# Designing a minibinder against the bacterial HTH-type transcriptional repressor CarH

Target sequence: MRRSPLYNGGSMSIGAVSALTGVEVHTLRYWEKEFSEFLKPKRTGGKQRRYSADDVTLILEIKRLLKQEMYSIAGARRVLAQSYRDSTSARTAA

Starting minibinder: SSGELDDREIYRMVGRLQRALSELRAESSDPGERERIARMKIFLERAVRAYRKARRRGEREDEPAIREILIRYLEDLEEFVREFRRRSAQ

The predicted pose of the binder on its target:
């Protein structure tokens, strides 16, 4: 079996994500609102937020943009939108 | 995934990769690349700490997810190190 975090139930509570990323829980909730186009954790039957490995990667990128690159929220959104387009446009010059 | 790769092997891989990443960082002259490698080392250290905490507390739902993230990340780092070295060797 291939190791695919997207399928192997790689979902985490907000507390686990906080521990992994070093981002406090209240900040994660704030970022969910501010970056809702990109950060969409799933809700299981109990309505508890569950974060994927891809969500963790995105949270780390948001952290980098805001804390290390000093982007505004709007600026970070633009960077993320550009990164998303680049990854989906599938450049063939590989 | 339970039991095949025990924690000792995971922690051994972590140590090897931290050392490899330090070597790659020292070899890189690109400030952006050096900073990226530094962040890789920080996340790896944080992931290991989070995993140990979840195991100690018996967090049955979070522990497997953190373990899976850690293992996936170790594999990604192995590929990164391999590719970096391939480019450096020309």
């Amino acid at each position: 079996m291939r190791r695919s975090p997207l399928y192997n139930g790689g979902s985490m509570s907000i507390g686990a994500v906080s521990a992994l990323t070093g981002v406090e829980v209240h900040t994660l909730r704030y970022w969910e609102k501010e970056f809702s186009e990109f950060l969409k954790p799933k809700r299981t039957g109990g309505k508890q937020r569950r974060y994927s490995a891809d969500d963790v990667t995105l949270i780390l990128e948001i952290k980098r943009l805001l804390k290390q690159e000093m982007y505004s929220i709007a600026g970070a959104r633009r960077v993320l939108a550009q990164s998303y387009r680049d990854s989906t446009s599938a450049r063939t010059a590989a | 995934s339970s039991g095949e790769l025990d924690d000792r092997e995971i922690y051994r891989m972590v140590g090897r990769l931290q050392r490899a990443l330090s070597e790659l960082r020292a070899e890189s002259s690109d400030p952006g690349e050096r900073e990226r490698i530094a962040r890789m080392k920080i996340f790896l250290e944080r992931a290991v700490r989070a995993y140990r905490k979840a195991r100690r507390r018996g967090e049955r739902e979070d522990e497997p997810a953190i373990r899976e993230i850690l293992i996936r990340y170790l594999e990604d780092l192995e590929e990164f190190v391999r590719e970096f070295r391939r480019r450096s060797a020309q």

Every structure and binding outcome here is a computer prediction, not a measurement.

## Trial 1: A50V

What does A50V, in the binder's second helix, do?

Result: The modelled interaction is essentially unchanged. Ala50 rests against the target's Leu20, and the larger valine also reaches Ala19. Meanwhile, the binder's Arg46 loses touch with target Gly22, which may offset the gain. The starting sequence remains the working design.

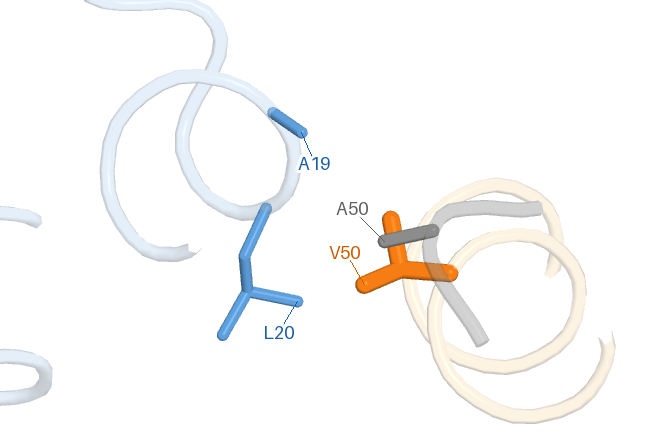
A50V beside target Ala19 and Leu20, with the old side chain gray, the new one orange and target residues blue. The close-ups each come from a single predicted structure, whose polar contacts are dashed; a bond that most other predictions lack is treated as absent in the text.

## Trial 2: E61K

What happens when E61K reverses a charge in the third helix?

Result: The variant is predicted to bind more weakly. Glu61 forms a salt bridge with the target's Arg50, whereas lysine only grazes that residue and Ser11. Replacing an attractive pair with two positive charges probably explains the loss. Glu61 stays.

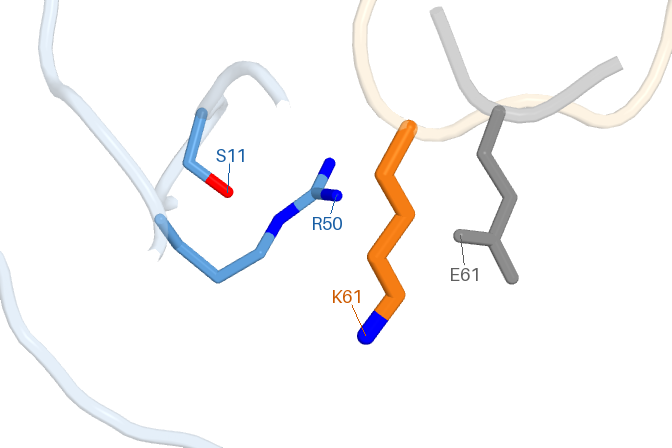
E61K with target Ser11 and Arg50.

## Trial 3: A65F and I69V

How does the third helix take A65F together with I69V?

Result: The pair underperforms in silico and is dropped. Ala65 lies against the target's Gly10 and Met12, and Ile69 against its Met12 and Ala53. The variant cannot be placed reliably. Phenylalanine may crowd the target's loop, or the shorter valine may leave a gap.

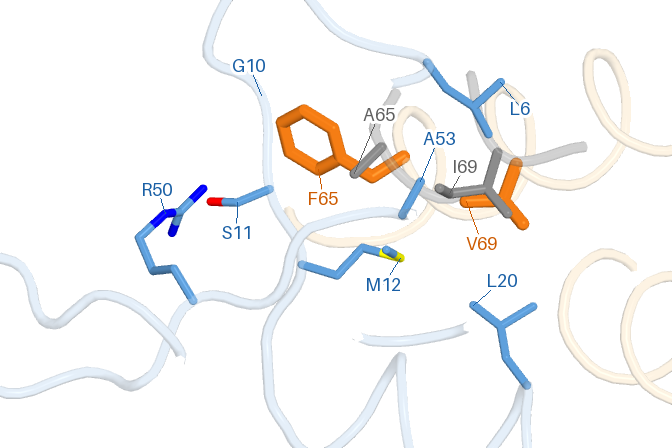
A65F and I69V near target residues including Gly10, Met12 and Ala53.

## Trial 4: A65K, I69M and R72L

What about A65K, I69M and R72L, on successive turns of that helix?

Result: The modelled interaction gets much weaker, and no dependable binding arrangement emerges. Lysine brings length and charge to the patch around target Met12, and methionine replaces a branched side chain with a flexible one. Leucine cannot keep Arg72's salt bridge to target Asp54. Any of these could contribute, and none is kept.

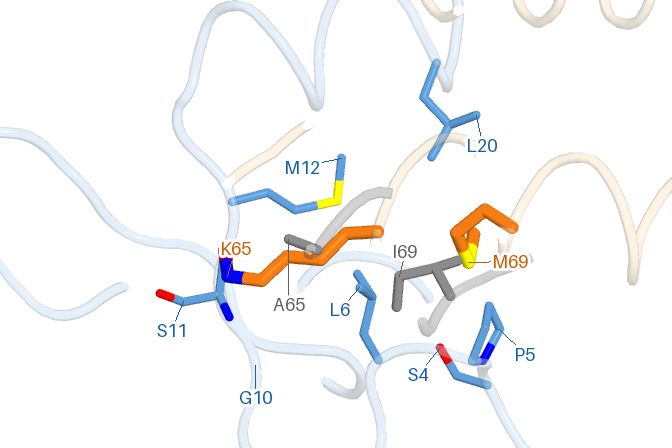
A65K and I69M near target residues including Gly10, Ser11 and Met12.

## Trial 5: A54Y

What comes of A54Y in the second helix?

Result: This design is predicted to bind more tightly. Ala54 has no lasting contact with the target, but tyrosine lies against target Ala16 and hydrogen-bonds to its backbone. A long ring tipped with a hydroxyl seems suited to spanning this gap. A54Y enters the working design.

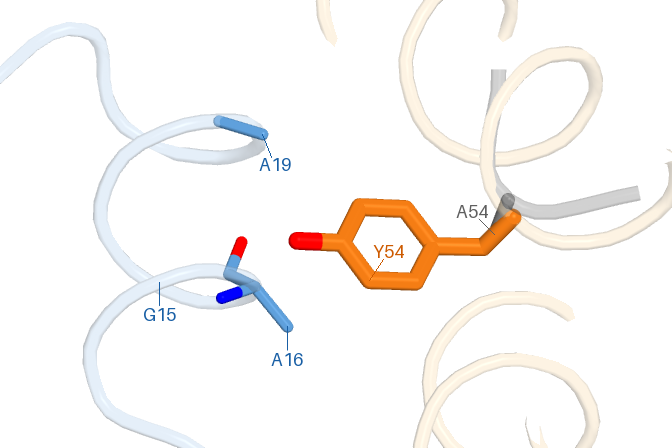
A54Y with target Gly15, Ala16 and Ala19.

## Trial 6: E35A

Does E35A, which removes a negative charge from the second helix, matter?

Result: The variant performs about equally in silico. Glu35 lies near the target's like-charged Glu69 in the starting design, but it has no stable contact in the working design, and neither does alanine. There is apparently little repulsion to relieve, and Glu35 stays.

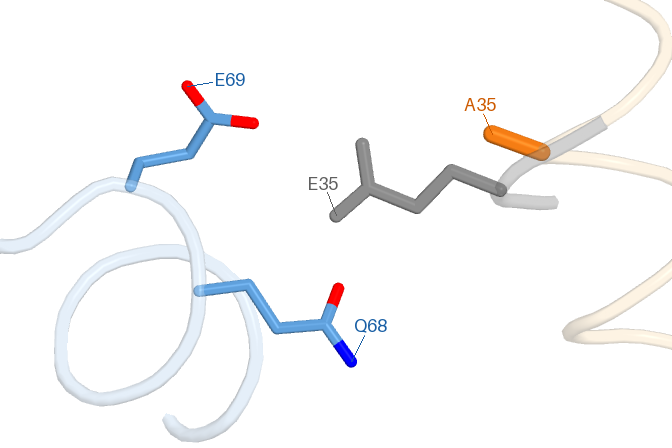
E35A with target Gln68 and Glu69.

## Trial 7: Y54K and A65Q

How do Y54K and A65Q, in the second and third helices, fare together?

Result: Predicted binding is far weaker, and the binder's position becomes uncertain. Lysine removes the ring and hydroxyl that engage target Ala16, while glutamine puts a larger, polar group where Ala65 meets target Met12. Their effects cannot be separated, and both are discarded.

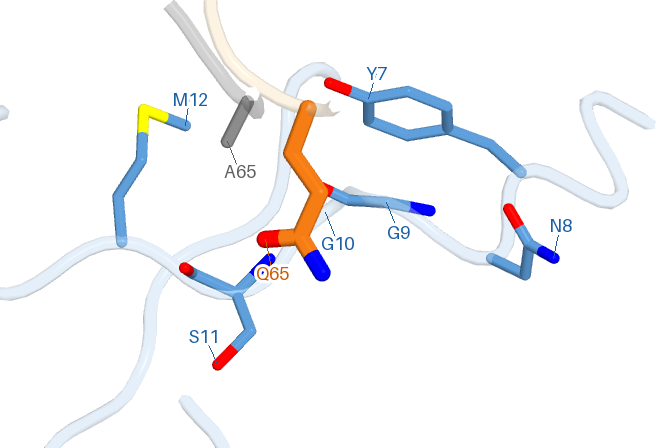
A65Q near target Gly10, Ser11 and Met12, with the variant overlaid on the earlier design's pose.

## Trial 8: Y54I

What if Y54I puts an aliphatic side chain at position 54?

Result: The variant underperforms badly in silico. Isoleucine only brushes target Ala16 and has no hydroxyl to bond with its backbone. A new contact between the binder's Ile69 and target Leu20 does not compensate. Hydrophobicity alone seems insufficient here, so Tyr54 stays.

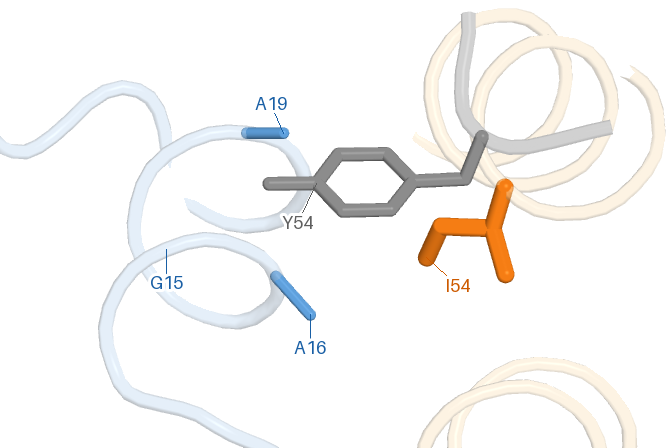
Y54I with target Gly15, Ala16 and Ala19.

## Trial 9: A50K

What is the effect of A50K in the second helix?

Result: The modelled interaction weakens sharply, leaving no trustworthy model of the complex. In the working design, Ala50 nestles against the target's Ala19 and Leu20. This nonpolar spot accepted valine earlier, so lysine's length or charge is the likely problem. The change is not kept.

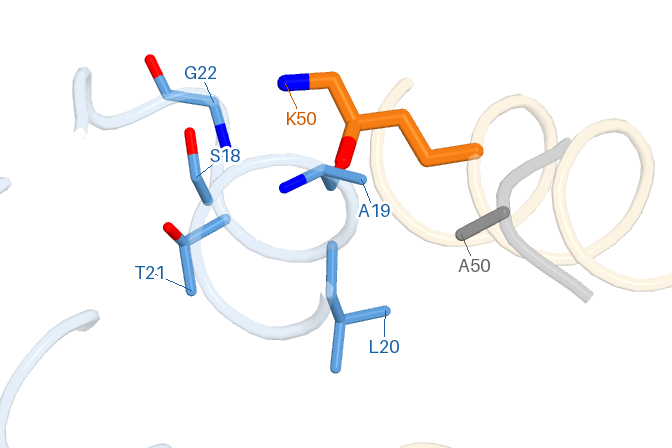
A50K beside the target stretch from Ser18 to Gly22.

## Trial 10: E35A, Y54A and R72S

What follows when E35A, Y54A and R72S shorten three side chains?

Result: The design is predicted to bind more weakly and is set aside. Position 35 still makes no lasting contact, and Ala54 gives up tyrosine's hold on target Ala16. Arg72 only skims target Pro5 and Ala53, while Ser72 meets target Leu6 as the binder shifts. Trials 5 and 6 point to the loss of tyrosine as a likely cause. The contacts do not explain why Y54I costs more.

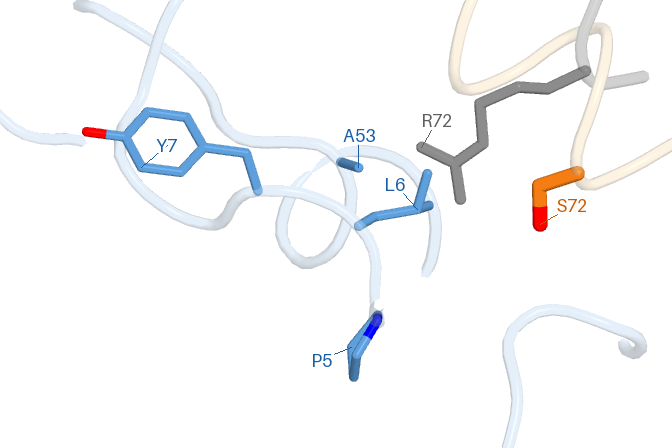
R72S with target Pro5, Leu6, Tyr7 and Ala53.

## Trial 11: E35T, A47Y and I66V

How does the binder respond to E35T and A47Y in the second helix, plus I66V in the third?

Result: It falls far behind the working design in silico and has no reliable placement. Glu35 has no stable partner to lose, but Ala47 lightly touches target Leu20 and Ile66 packs against it. Tyrosine might crowd that leucine, or valine might cover it less well. None of the changes carries forward.

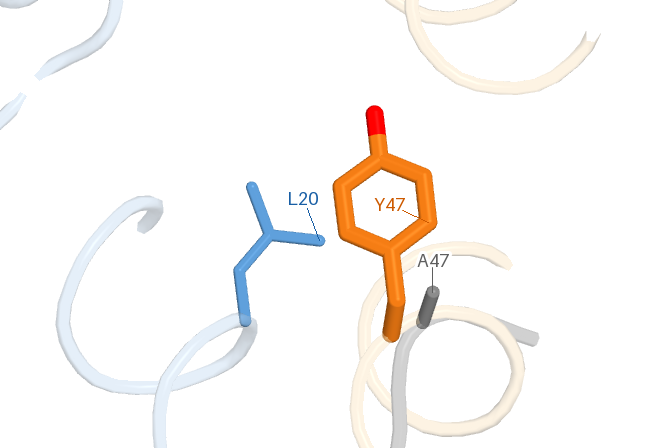
A47Y beside target Leu20, with the variant superimposed on the earlier design's pose.

## Trial 12: F43S and R72D

What do F43S in the second helix and R72D in the third do?

Result: Much weaker binding is predicted, with the arrangement of the complex in doubt. Serine removes the hydrophobic ring that Phe43 sets against target Leu60, a plausible cause. However, aspartate also reverses the charge near target Pro5 and Ala53, so neither change can be singled out. Both are dropped.

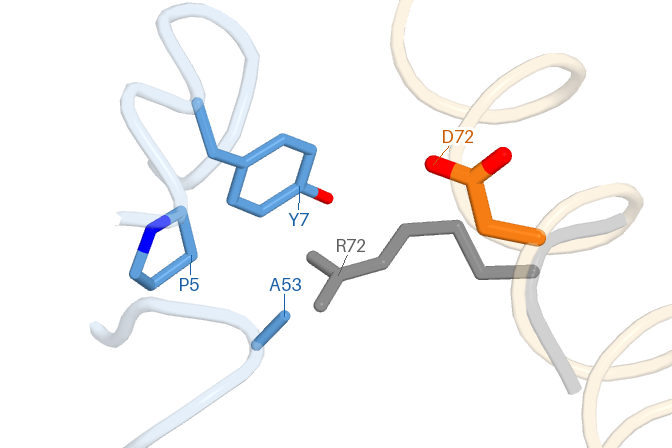
R72D near target Pro5, Tyr7 and Ala53, with the variant overlaid on the earlier design's pose.

## Trial 13: D62G and I66M

Where does pairing D62G with I66M in the third helix lead?

Result: The modelled interaction gets far weaker, and no convincing placement is found. Asp62 hydrogen-bonds to both the backbone and side chain of target Ser13 and touches target Ala16. Glycine has no side chain for these roles and may loosen the helix, while methionine may fit target Leu20 differently from Ile66. The working design stands.

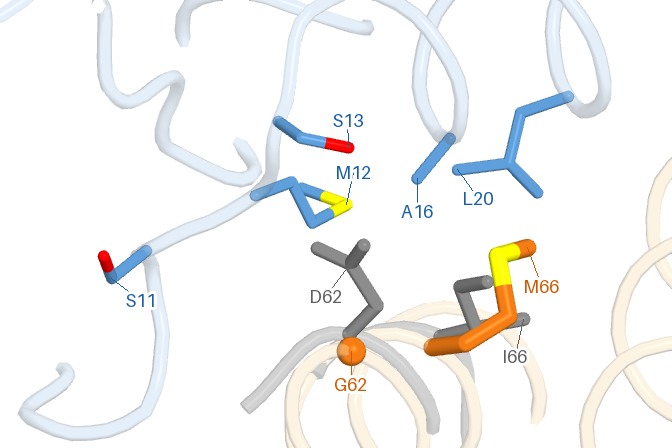
D62G and I66M near target Ser13, Ala16 and Leu20, with the variant placed on the earlier design's pose.

## Trial 14: A50T and E68N

How does A50T in the second helix work alongside E68N in the third?

Result: The pair outperforms the working design in silico and is adopted. Thr50 keeps alanine's contacts with target Ala19 and Leu20 and adds a hydrogen bond to the Ala19 backbone. Asn68 only grazes target Tyr7, against which Glu68 packed. The binder's Ile66 moves from target Leu20 to Met12, and its Ile69 picks up Leu20. Threonine resembles valine with a hydroxyl, which could explain the gain, but neither change is tested alone.

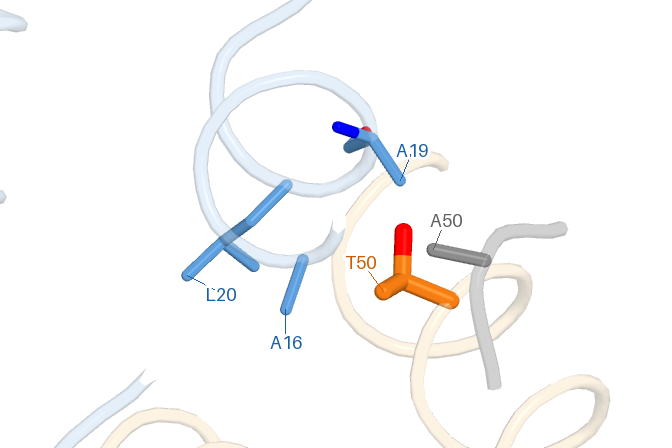
A50T with target Ala16, Ala19 and Leu20.

## Trial 15: R39K and Y54I

What happens with R39K and Y54I, both in the second helix?

Result: The variant is predicted to bind much more weakly and is not kept. Lys39 preserves arginine's hydrogen bond and packing with target Gln68. Ile54 again loses the backbone bond to target Ala16 and hardly reaches it. The binder's Ile66 regains target Leu20, while its Ile69 loses Met12. Given trial 8, Y54I is the likelier cause.

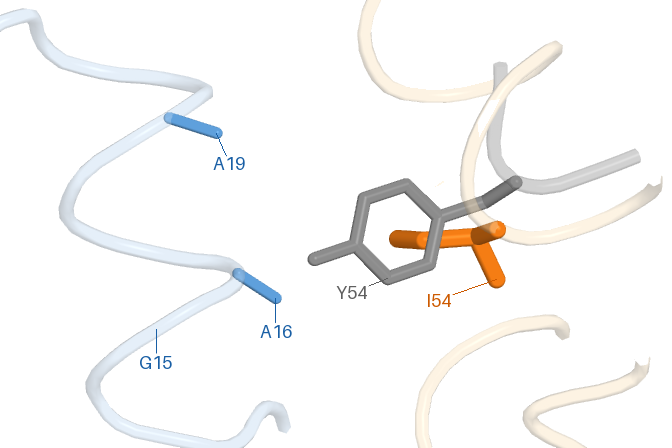
Y54I next to target Gly15, Ala16 and Ala19.

## Trial 16: P64R, I69L and F80Y

What do P64R, I69L and F80Y do in the third helix?

Result: The modelled interaction gets stronger, and all three join the working design. Leu69 retains isoleucine's contacts with target Met12, Ala53 and Val56, but not Leu20. Positions 64 and 80 have no lasting target contact before or after. The binder's Arg39 now lies against target Arg64, and its Glu35 near target Glu69, both like-charged pairings. These contacts do not readily explain the gain. Removing proline may steady the helix, though no trial isolates that change.

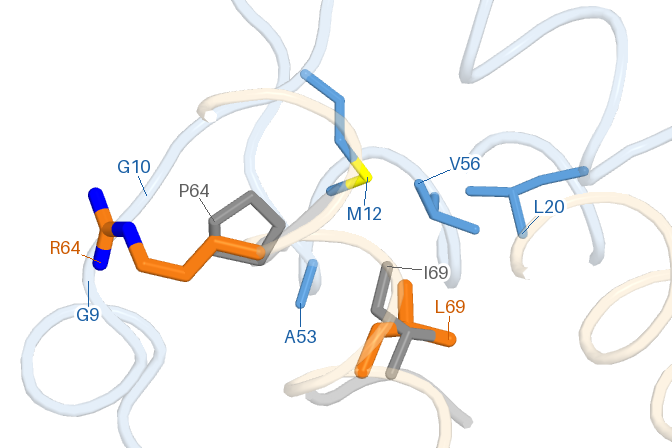
I69L and P64R with target residues including Met12, Ala53 and Val56.

## Trial 17: S1G, P31G and M40N

What about S1G at the amino terminus, with P31G and M40N in the second helix?

Result: Predicted binding stays about level. None of these positions engages the target consistently with either side chain, which probably explains the lack of effect. The working design is unchanged.

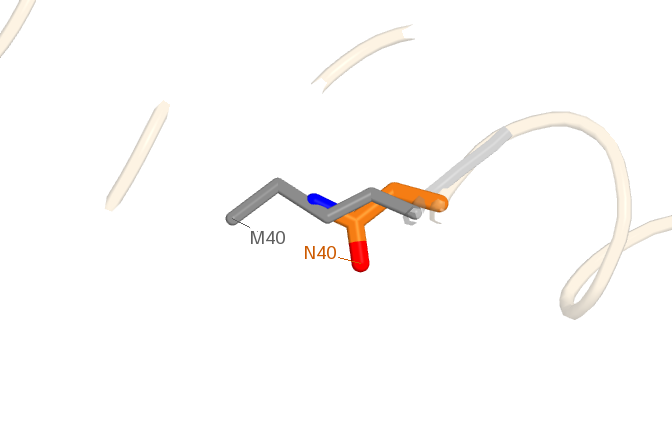
M40N, with no target residue close enough to be drawn.

## The final design

The best design comes from trial 16 and carries A50T, A54Y, P64R, E68N, I69L and F80Y. It far outperforms the starting design in silico, and its interface is modelled with confidence.

Final sequence: SSGELDDREIYRMVGRLQRALSELRAESSDPGERERIARMKIFLERAVRTYRKYRRRGEREDERAIRNLLIRYLEDLEEYVREFRRRSAQ

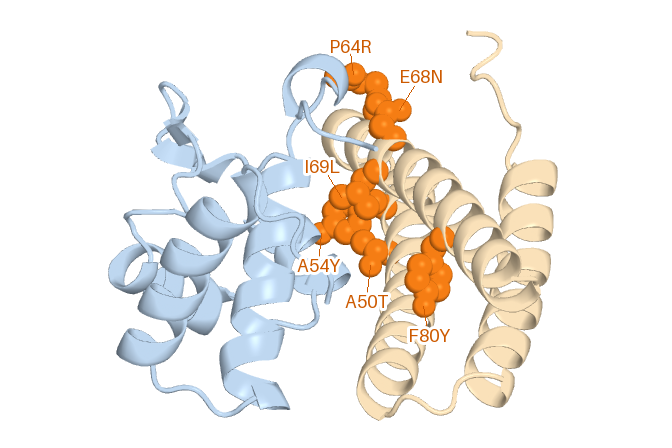
The final complex, with the target pale blue, the binder pale orange and side chains that differ from the start as orange spheres.

## What this target wants from a binder

The predictions favor a second helix that combines packing with hydrogen bonds to the target's backbone. Tyrosine at binder position 54, engaging target Ala16, has the clearest support. Position 50 suits a small side chain against target Ala19 and Leu20, with threonine adding a backbone bond.

On the third helix, they favor an acidic Glu61 facing target Arg50, and keeping Asp62 to bond with target Ser13 and Arg50. The binder's Phe43, Ile66 and Leu69 supply hydrophobic cover for the target's Met12, Leu20, Val56 and Leu60, while a small Ala65 fits against the loop at Gly10 to Met12. The evidence for positions 43, 62, 65, 66 and 69 comes only from contacts and combined changes.

The predictions argue against lysine at binder positions 50 and 61, against replacing Tyr54 with isoleucine or alanine and, less certainly, against enlarging Ala65.